Student: What surface does this minibinder cover on its target, a response regulator from Pseudomonadota?

The target sequence is: MFWIKRGELAMHRIAHVEDDSDIRDTVSRILTVAGYTVDSYETHSDFIKALDDATLPDLAILDVMVESMDAGLDTYEEMRKRFPGIRVIFLTSLGEMILPYFSGEAHDWVCIVEKPVDPESLLAIIRSRLDSIKAETSPA

The starting binder, 67 residues long, is: SETALERAERIAARFGPPAVRVIRAFADNPGMSRERRREILDRELDDPVAWLFVLLGVIAVQEERQQ

Here is the predicted structure of the unmutated complex.
Amino acid sequence: MFWIKRGELAMHRIAHVEDDSDIRDTVSRILTVAGYTVDSYETHSDFIKALDDATLPDLAILDVMVESMDAGLDTYEEMRKRFPGIRVIFLTSLGEMILPYFSGEAHDWVCIVEKPVDPESLLAIIRSRLDSIKAETSPA
Amino acid sequence: SETALERAERIAARFGPPAVRVIRAFADNPGMSRERRREILDRELDDPVAWLFVLLGVIAVQEERQQ
Repeated sequence: MFWIKRGELAMHRIAHVEDDSDIRDTVSRILTVAGYTVDSYETHSDFIKALDDATLPDLAILDVMVESMDAGLDTYEEMRKRFPGIRVIFLTSLGEMILPYFSGEAHDWVCIVEKPVDPESLLAIIRSRLDSIKAETSPA
Repeated sequence: SETALERAERIAARFGPPAVRVIRAFADNPGMSRERRREILDRELDDPVAWLFVLLGVIAVQEERQQ
């Protein structure tokens, strides 16, 4: 995917929850260069408090260990209840042998990604999740 | 104060009884191989979010016990 019709990319909005400021800044830079609008949050609590119709993301990237497991799950459940159209990527540290699974499965709106993930792999996963939205967007 | 196992069971309960049973099975058998854990998770839990949070709970229990 290149810049053919960059204005047609529909400036997808991504929310990212990460408590390490260096990682948060690096991911924000990578996603912004790729053409996304990125809103970054230090905690799940800050993300869910900011969530409203005016800033609704197409995709939320949630590091499950940020803040607490309770906060991550509470945020996920609240998003599902209020805005079930938001796609979710959960980032986790489970071991190097677990890389994206559930892609293209019965849960197309949620994906689990094992850290560390290199920038190119992250971008490919993000694009895959957002492409499932493409068939539903109006500009046909 | 809440132990890692108590927390893991409490969070698993939000997904239902099968998730709680899996947490307990893993806590009772800490020597279980990674391959066997994945096999049980895939078989018993068909919700990937439940799968994720149960496994994170197991890891937290294991880490606490190594203290």

Tutor: It covers a hydrophobic patch with an acidic edge. The patch includes the target's Val64, Met69, Leu73, Phe90, Leu94 and Ile112 and extends to Tyr101 and Phe102, while Asp70, Asp74 and Glu77 form the edge. Binder helix 4 lies across the patch, and helix 1 meets the acidic side. All the structures and binding outcomes here are computed predictions, with no experiment behind them.

Student: What happens with L56S, in helix 4?

Tutor: It is predicted to be damaging, so the starting design remains the incumbent, the best so far. The binder's Leu56 rests against the target's Val64, Met69 and Leu94. Serine is small and polar, probably leaving those greasy side chains poorly covered, and the mutant has no reliable placement.

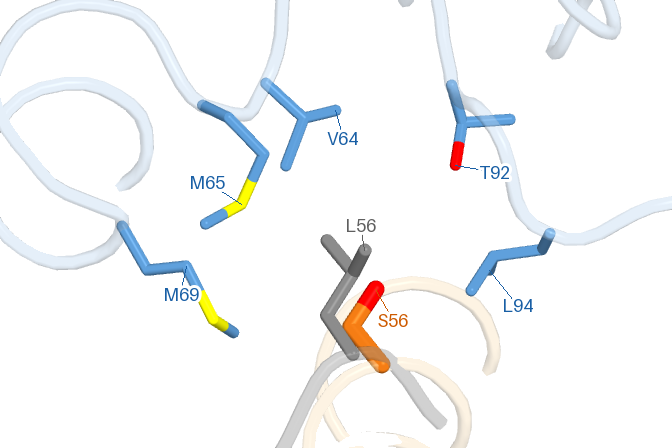
L56S is shown with the old side chain gray, the new one orange and target residues, including Val64, Met69 and Leu94, blue. The close-ups each come from a single predicted structure, whose polar contacts are dashed; the text goes by what most predictions agree on, which may be fewer bonds.

Student: And F53W, in the same helix?

Tutor: That mutation is predicted to be advantageous, and the mutant becomes the incumbent. Phe53 touches the target's Met69, Leu73 and Phe90. Tryptophan keeps all three, reaches Val64 and Gly72, and hydrogen-bonds to the Met69 backbone. A larger ring with an NH donor plausibly suits this spot better. Elsewhere, binder Arg34 gains contact with target Met97, while binder Val49 loses Phe90.

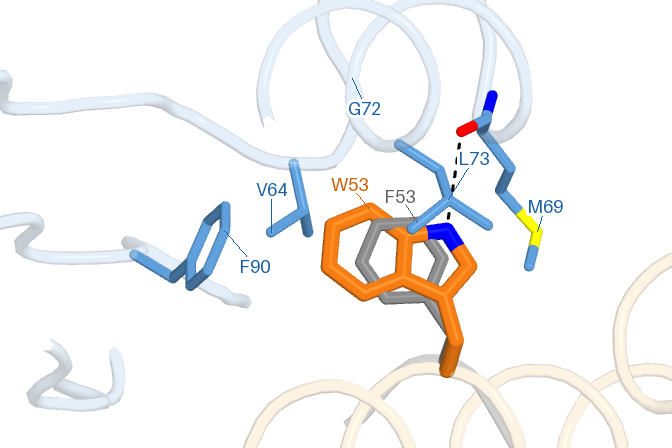
F53W is shown among target Val64, Met69, Gly72, Leu73 and Phe90.

Student: With Trp53 in place, what does P48T do?

Tutor: It is predicted to be severely damaging. In the incumbent, Pro48 sits early in helix 4 against the target's Val110. Threonine instead touches target Ile112 and His107, hydrogen-bonding to the latter, but binder Arg14 loses its salt bridge to Asp70 and binder Arg34 leaves Met97. Proline's rigidity may help position the wider interface.

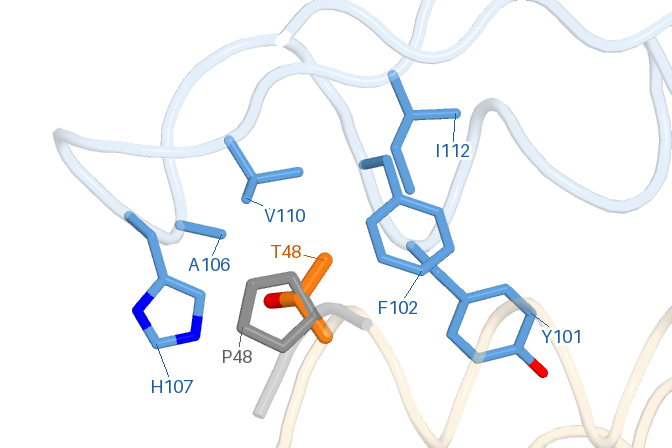
P48T appears near target His107, Val110 and Ile112.

Student: How about R14N, in helix 1?

Tutor: The prediction is that it is highly damaging. Arg14 forms salt bridges with the target's Asp70, Asp74 and Glu77 and leans on Leu73. Short, neutral asparagine presumably lacks both the reach and the charge for that job, and no dependable bound arrangement emerges.

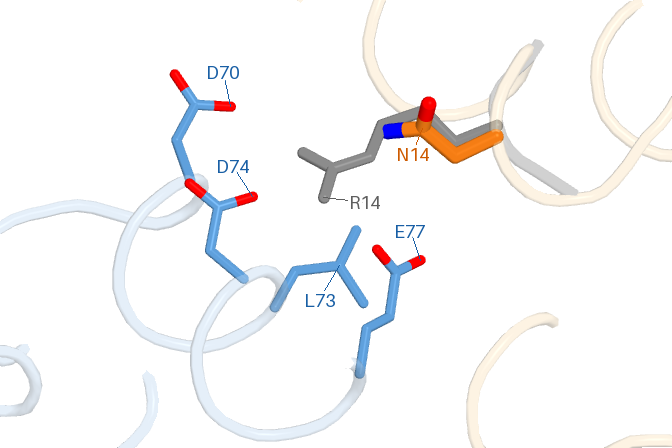
R14N is overlaid on the incumbent's pose beside target Asp70, Asp74 and Glu77.

Student: And R14E?

Tutor: This too is predicted to be highly damaging. Glutamate brings a negative charge where arginine pairs with the target's acidic cluster. Repulsion is a reasonable inference, although the mutant's position is uncertain, and the asparagine result suggests that losing arginine is costly in itself.

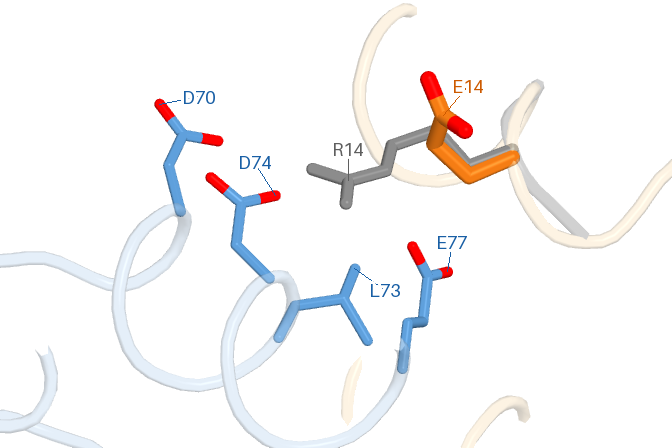
R14E is superimposed on the incumbent's pose near target Asp70, Asp74 and Glu77.

Student: What about its neighbour, with F15N?

Tutor: A strongly damaging effect is predicted. The binder's Phe15 lies against target Leu73, and with asparagine the binder cannot be placed with confidence. A small polar amide is probably a poor partner for that leucine.

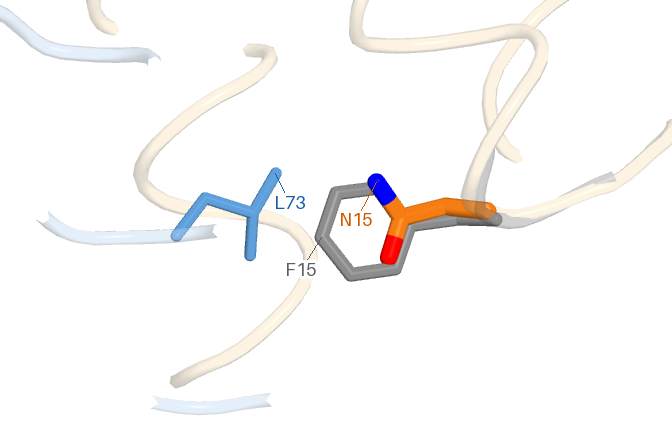
F15N is laid onto the incumbent's pose next to target Leu73.

Student: How does I11W fare, also in helix 1?

Tutor: It is predicted to be very damaging. Ile11 nestles against the target's Met69. Tryptophan is hydrophobic too, but may be the wrong shape for the space; there is no trustworthy model of the mutant complex to check that against.

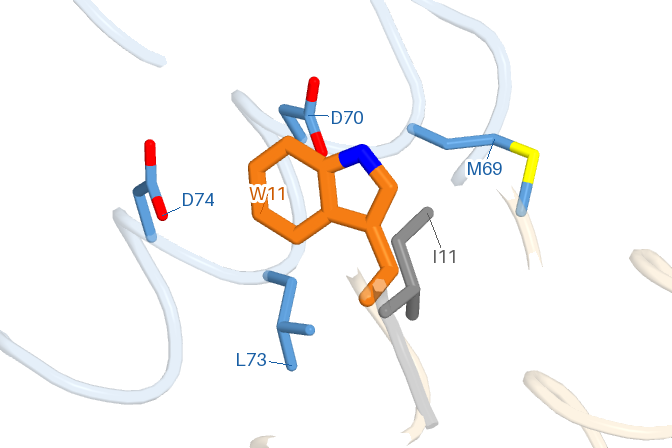
I11W is overlaid on the incumbent's pose by target Met69, Asp70 and Leu73.

Student: And I11M?

Tutor: Methionine is also predicted to be very damaging, again leaving the binding geometry unresolved. It is close to isoleucine in size, so bulk alone cannot explain both mutants. Isoleucine's compact, branched shape may matter, either against target Met69 or within the binder's own fold.

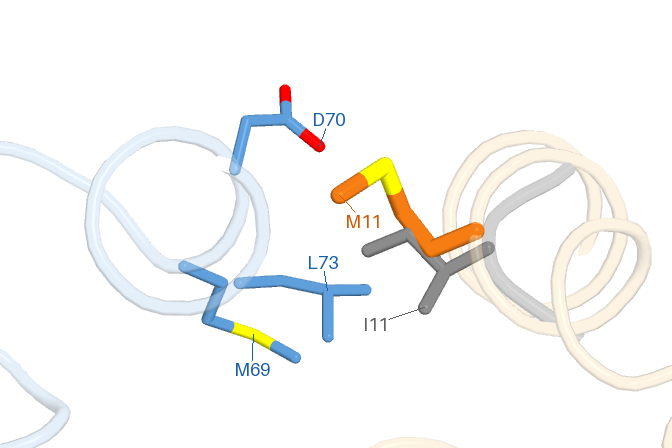
I11M is set on the incumbent's pose by target Met69, Asp70 and Leu73.

Student: Back in helix 4, what comes of W53R?

Tutor: It is predicted to be severely damaging. Trp53 lies among the target's Val64, Met69, Gly72, Leu73 and Phe90, whereas the mutant finds no convincing position. Arginine can donate hydrogen bonds too, but burying its charge among those nonpolar groups is probably expensive.

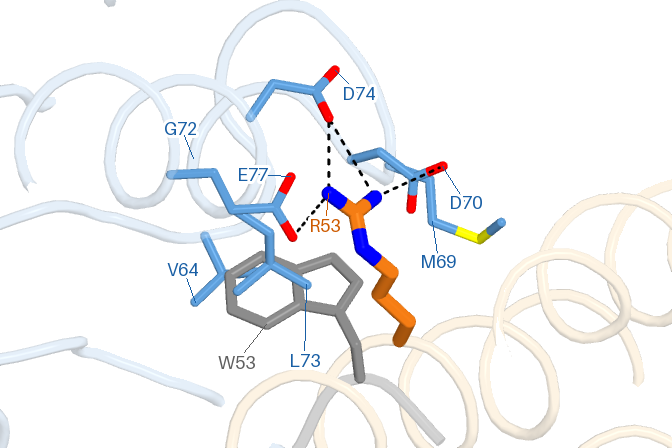
W53R is shown with target Val64, Met69, Asp70 and Leu73.

Student: What about W53I?

Tutor: Isoleucine is likewise predicted to be severely damaging, and its contacts cannot be assigned reliably. Being hydrophobic appears insufficient here. It has neither the broad ring that spans this part of the target nor the side-chain NH that bonds to the Met69 backbone.

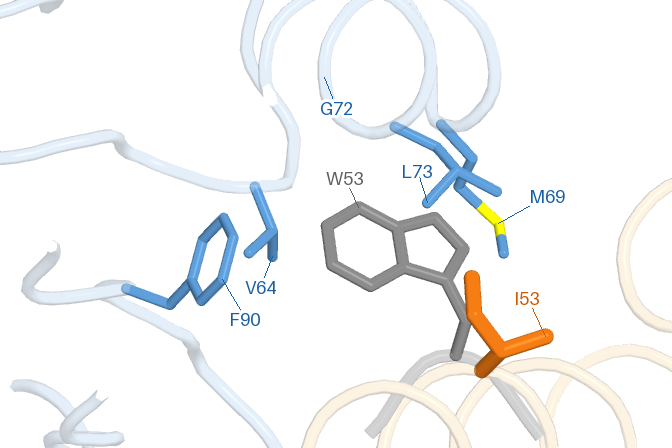
W53I is placed on the incumbent's pose among target Val64, Met69, Leu73 and Phe90.

Student: What does L52E do, one residue earlier?

Tutor: The predicted effect is strongly damaging. Leu52 presses against the target's Phe90 and Ile112, neither of which can compensate a carboxylate for losing its surrounding water. That may be why no credible complex emerges with glutamate.

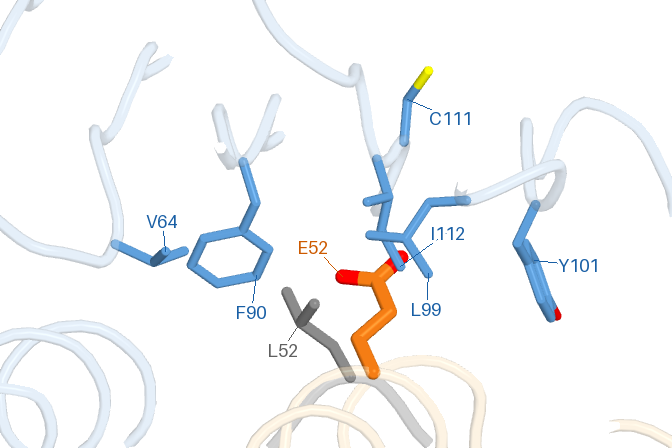
L52E is overlaid on the incumbent's pose near target Phe90 and Ile112.

Student: And P48D?

Tutor: It is predicted to be highly damaging. Pro48 touches target Val110, while the aspartate mutant has no well-defined placement. A charge beside valine may be unfavorable, but neutral threonine also fares badly, so the loss of proline could be the shared cause.

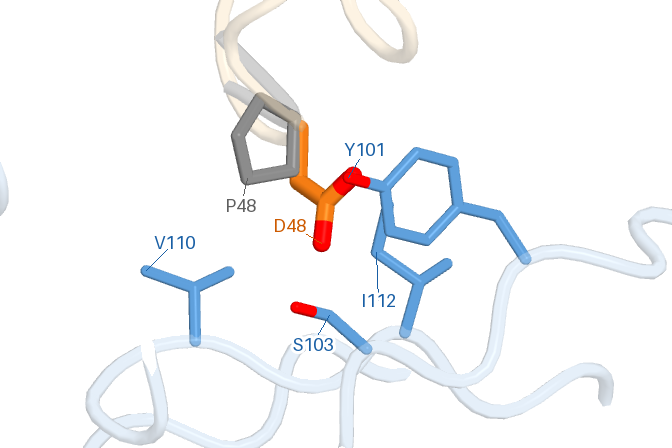
P48D is laid onto the incumbent's pose near target Val110 and Ile112.

Student: How does R38K, in helix 3, compare?

Tutor: It is predicted to be advantageous, and it joins F53W in the incumbent. Arg38 touches the target's Pro100, whereas lysine lies against Tyr101. Binder Arg34 also moves from target Met97 to Tyr101, and binder Leu52 gains Ile98. The charge is unchanged, so the benefit may come from a shorter side chain letting helix 3 settle around the tyrosine.

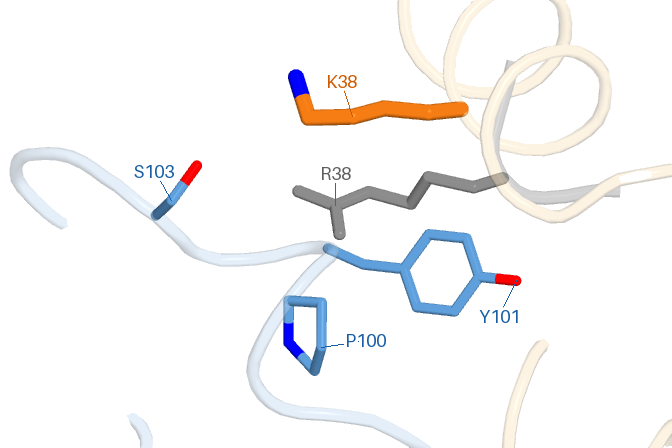
R38K appears beside target Pro100, Tyr101 and Ser103.

Student: What about R37Y, next door?

Tutor: That is predicted to be tolerated, with essentially no change, so the incumbent keeps Arg37. Arginine touches target Tyr101, while the new tyrosine touches Met97. Binder Leu41 and Trp51 also lose Tyr101, and binder Leu52 trades Ile98 for Thr92 and Leu94. The gains and losses may roughly cancel.

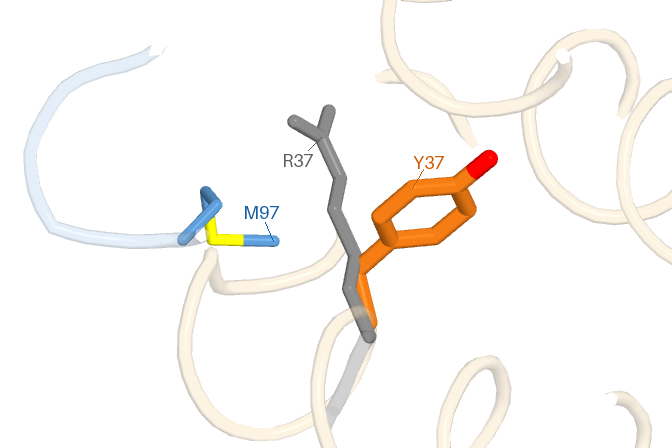
R37Y is shown by target Met97, with the old binder laid onto the new pose.

Student: And L55M, in helix 4?

Tutor: This mutation is predicted to be damaging. Leu55 sits against the target's Ile98 and Tyr101, but methionine only grazes Met97, and binder Leu52 loses Ile98 as well. Branched leucine seems to fill this space better than a flexible, unbranched chain.

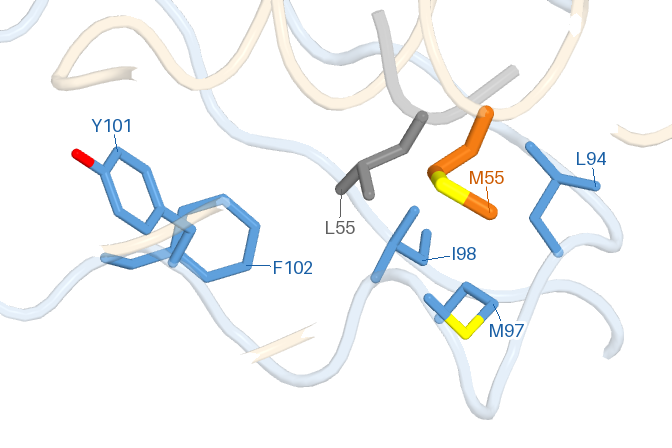
L55M is shown among target Met97, Ile98 and Tyr101.

Student: What happens with V49M, in that same helix?

Tutor: It is predicted to be tolerated but neutral, and Val49 stays. Methionine keeps valine's contacts with target Tyr76 and Val110 and adds Phe90. Binder Ile11 also gains target Asp70, and binder Leu56 gains Met65. The contacts do not explain why these additions bring no benefit.

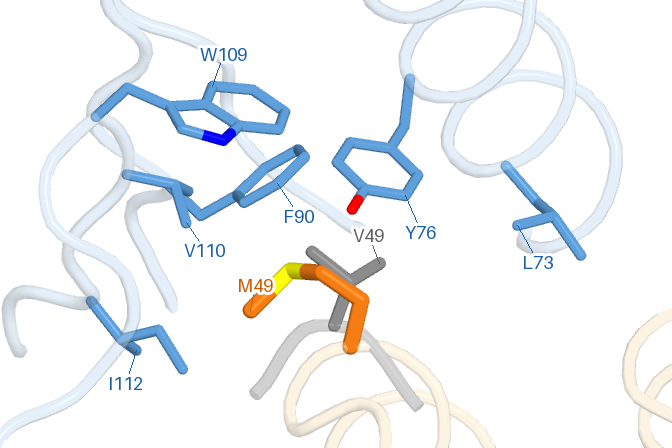
V49M appears with target Tyr76, Phe90 and Val110.

Student: How about R10Y, in helix 1?

Tutor: A severely damaging result is predicted. Arg10 makes a salt bridge with the target's Asp70, which neutral tyrosine cannot reproduce. Losing that pairing may be why the mutant cannot be positioned reliably.

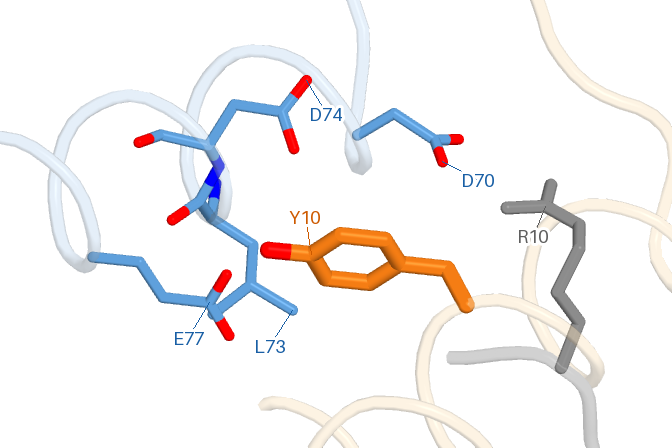
R10Y is superimposed on the incumbent's pose near target Asp70, Leu73 and Asp74.

Student: What does W51R do, in helix 4?

Tutor: It is predicted to be advantageous and is carried into the incumbent. Trp51 rests on the target's Tyr101 and Phe102. Arginine keeps the Phe102 contact and hydrogen-bonds to the Tyr101 backbone. Its long chain plausibly preserves some packing while its polar tip satisfies a backbone carbonyl.

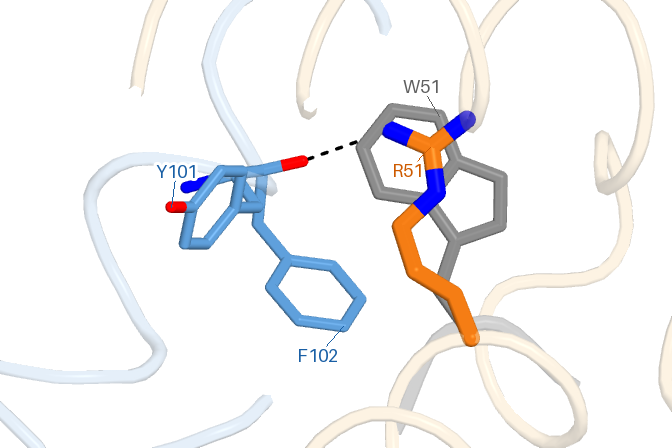
W51R is shown against target Tyr101 and Phe102.

Student: And F15L, in helix 1?

Tutor: Leucine is predicted to be tolerated, leaving things about level, so Phe15 is retained. Both side chains touch the target's Leu73. Together with the asparagine mutant, this suggests that the position needs hydrophobic contact but can do without an aromatic ring.

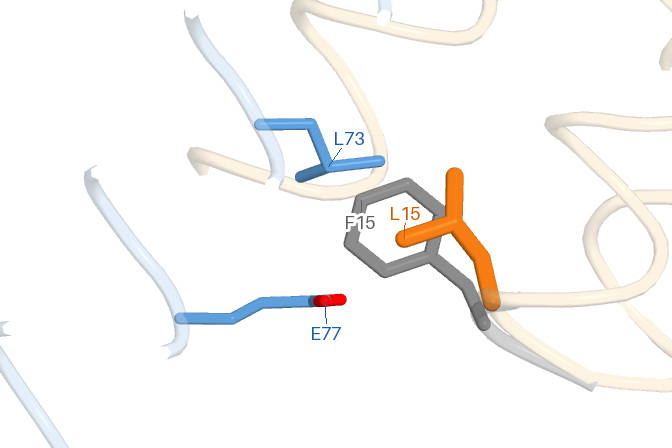
F15L appears beside target Leu73 and Glu77.

Student: Which design comes out best overall?

Tutor: The R38K/W51R/F53W mutant, which is predicted to be far better than the starting design and has a confidently modelled interface.

Its sequence is: SETALERAERIAARFGPPAVRVIRAFADNPGMSRERRKEILDRELDDPVARLWVLLGVIAVQEERQQ

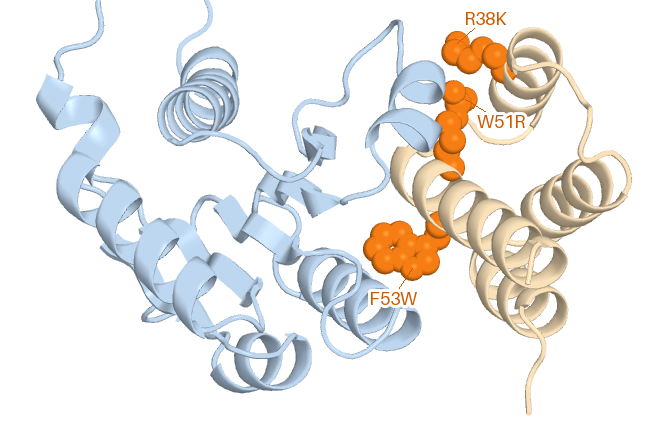
The whole final complex is shown with the target pale blue, the binder pale orange and the side chains of R38K/W51R/F53W as orange spheres.

Student: So what does this target want from a binder?

Tutor: The predictions favor a closely fitted hydrophobic face on helix 4. Binder Trp53 supplies a broad ring and a hydrogen bond to the target's Met69 backbone, with leucines at 52, 55 and 56 around it and proline at 48. On helix 1, they favor arginines at 10 and 14 facing the acidic edge, isoleucine at 11, and phenylalanine or leucine at 15. Around the target's Tyr101, they prefer lysine at binder position 38 and arginine at 51, while positions 37 and 49 allow some latitude.

They disfavor small polar or charged replacements at binder positions 15, 48, 52, 53 and 56, and loss of the positive charges at 10 and 14. Even hydrophobic swaps are predicted to be damaging at 11 and 55, as is isoleucine at 53, so shape appears to count alongside chemical class.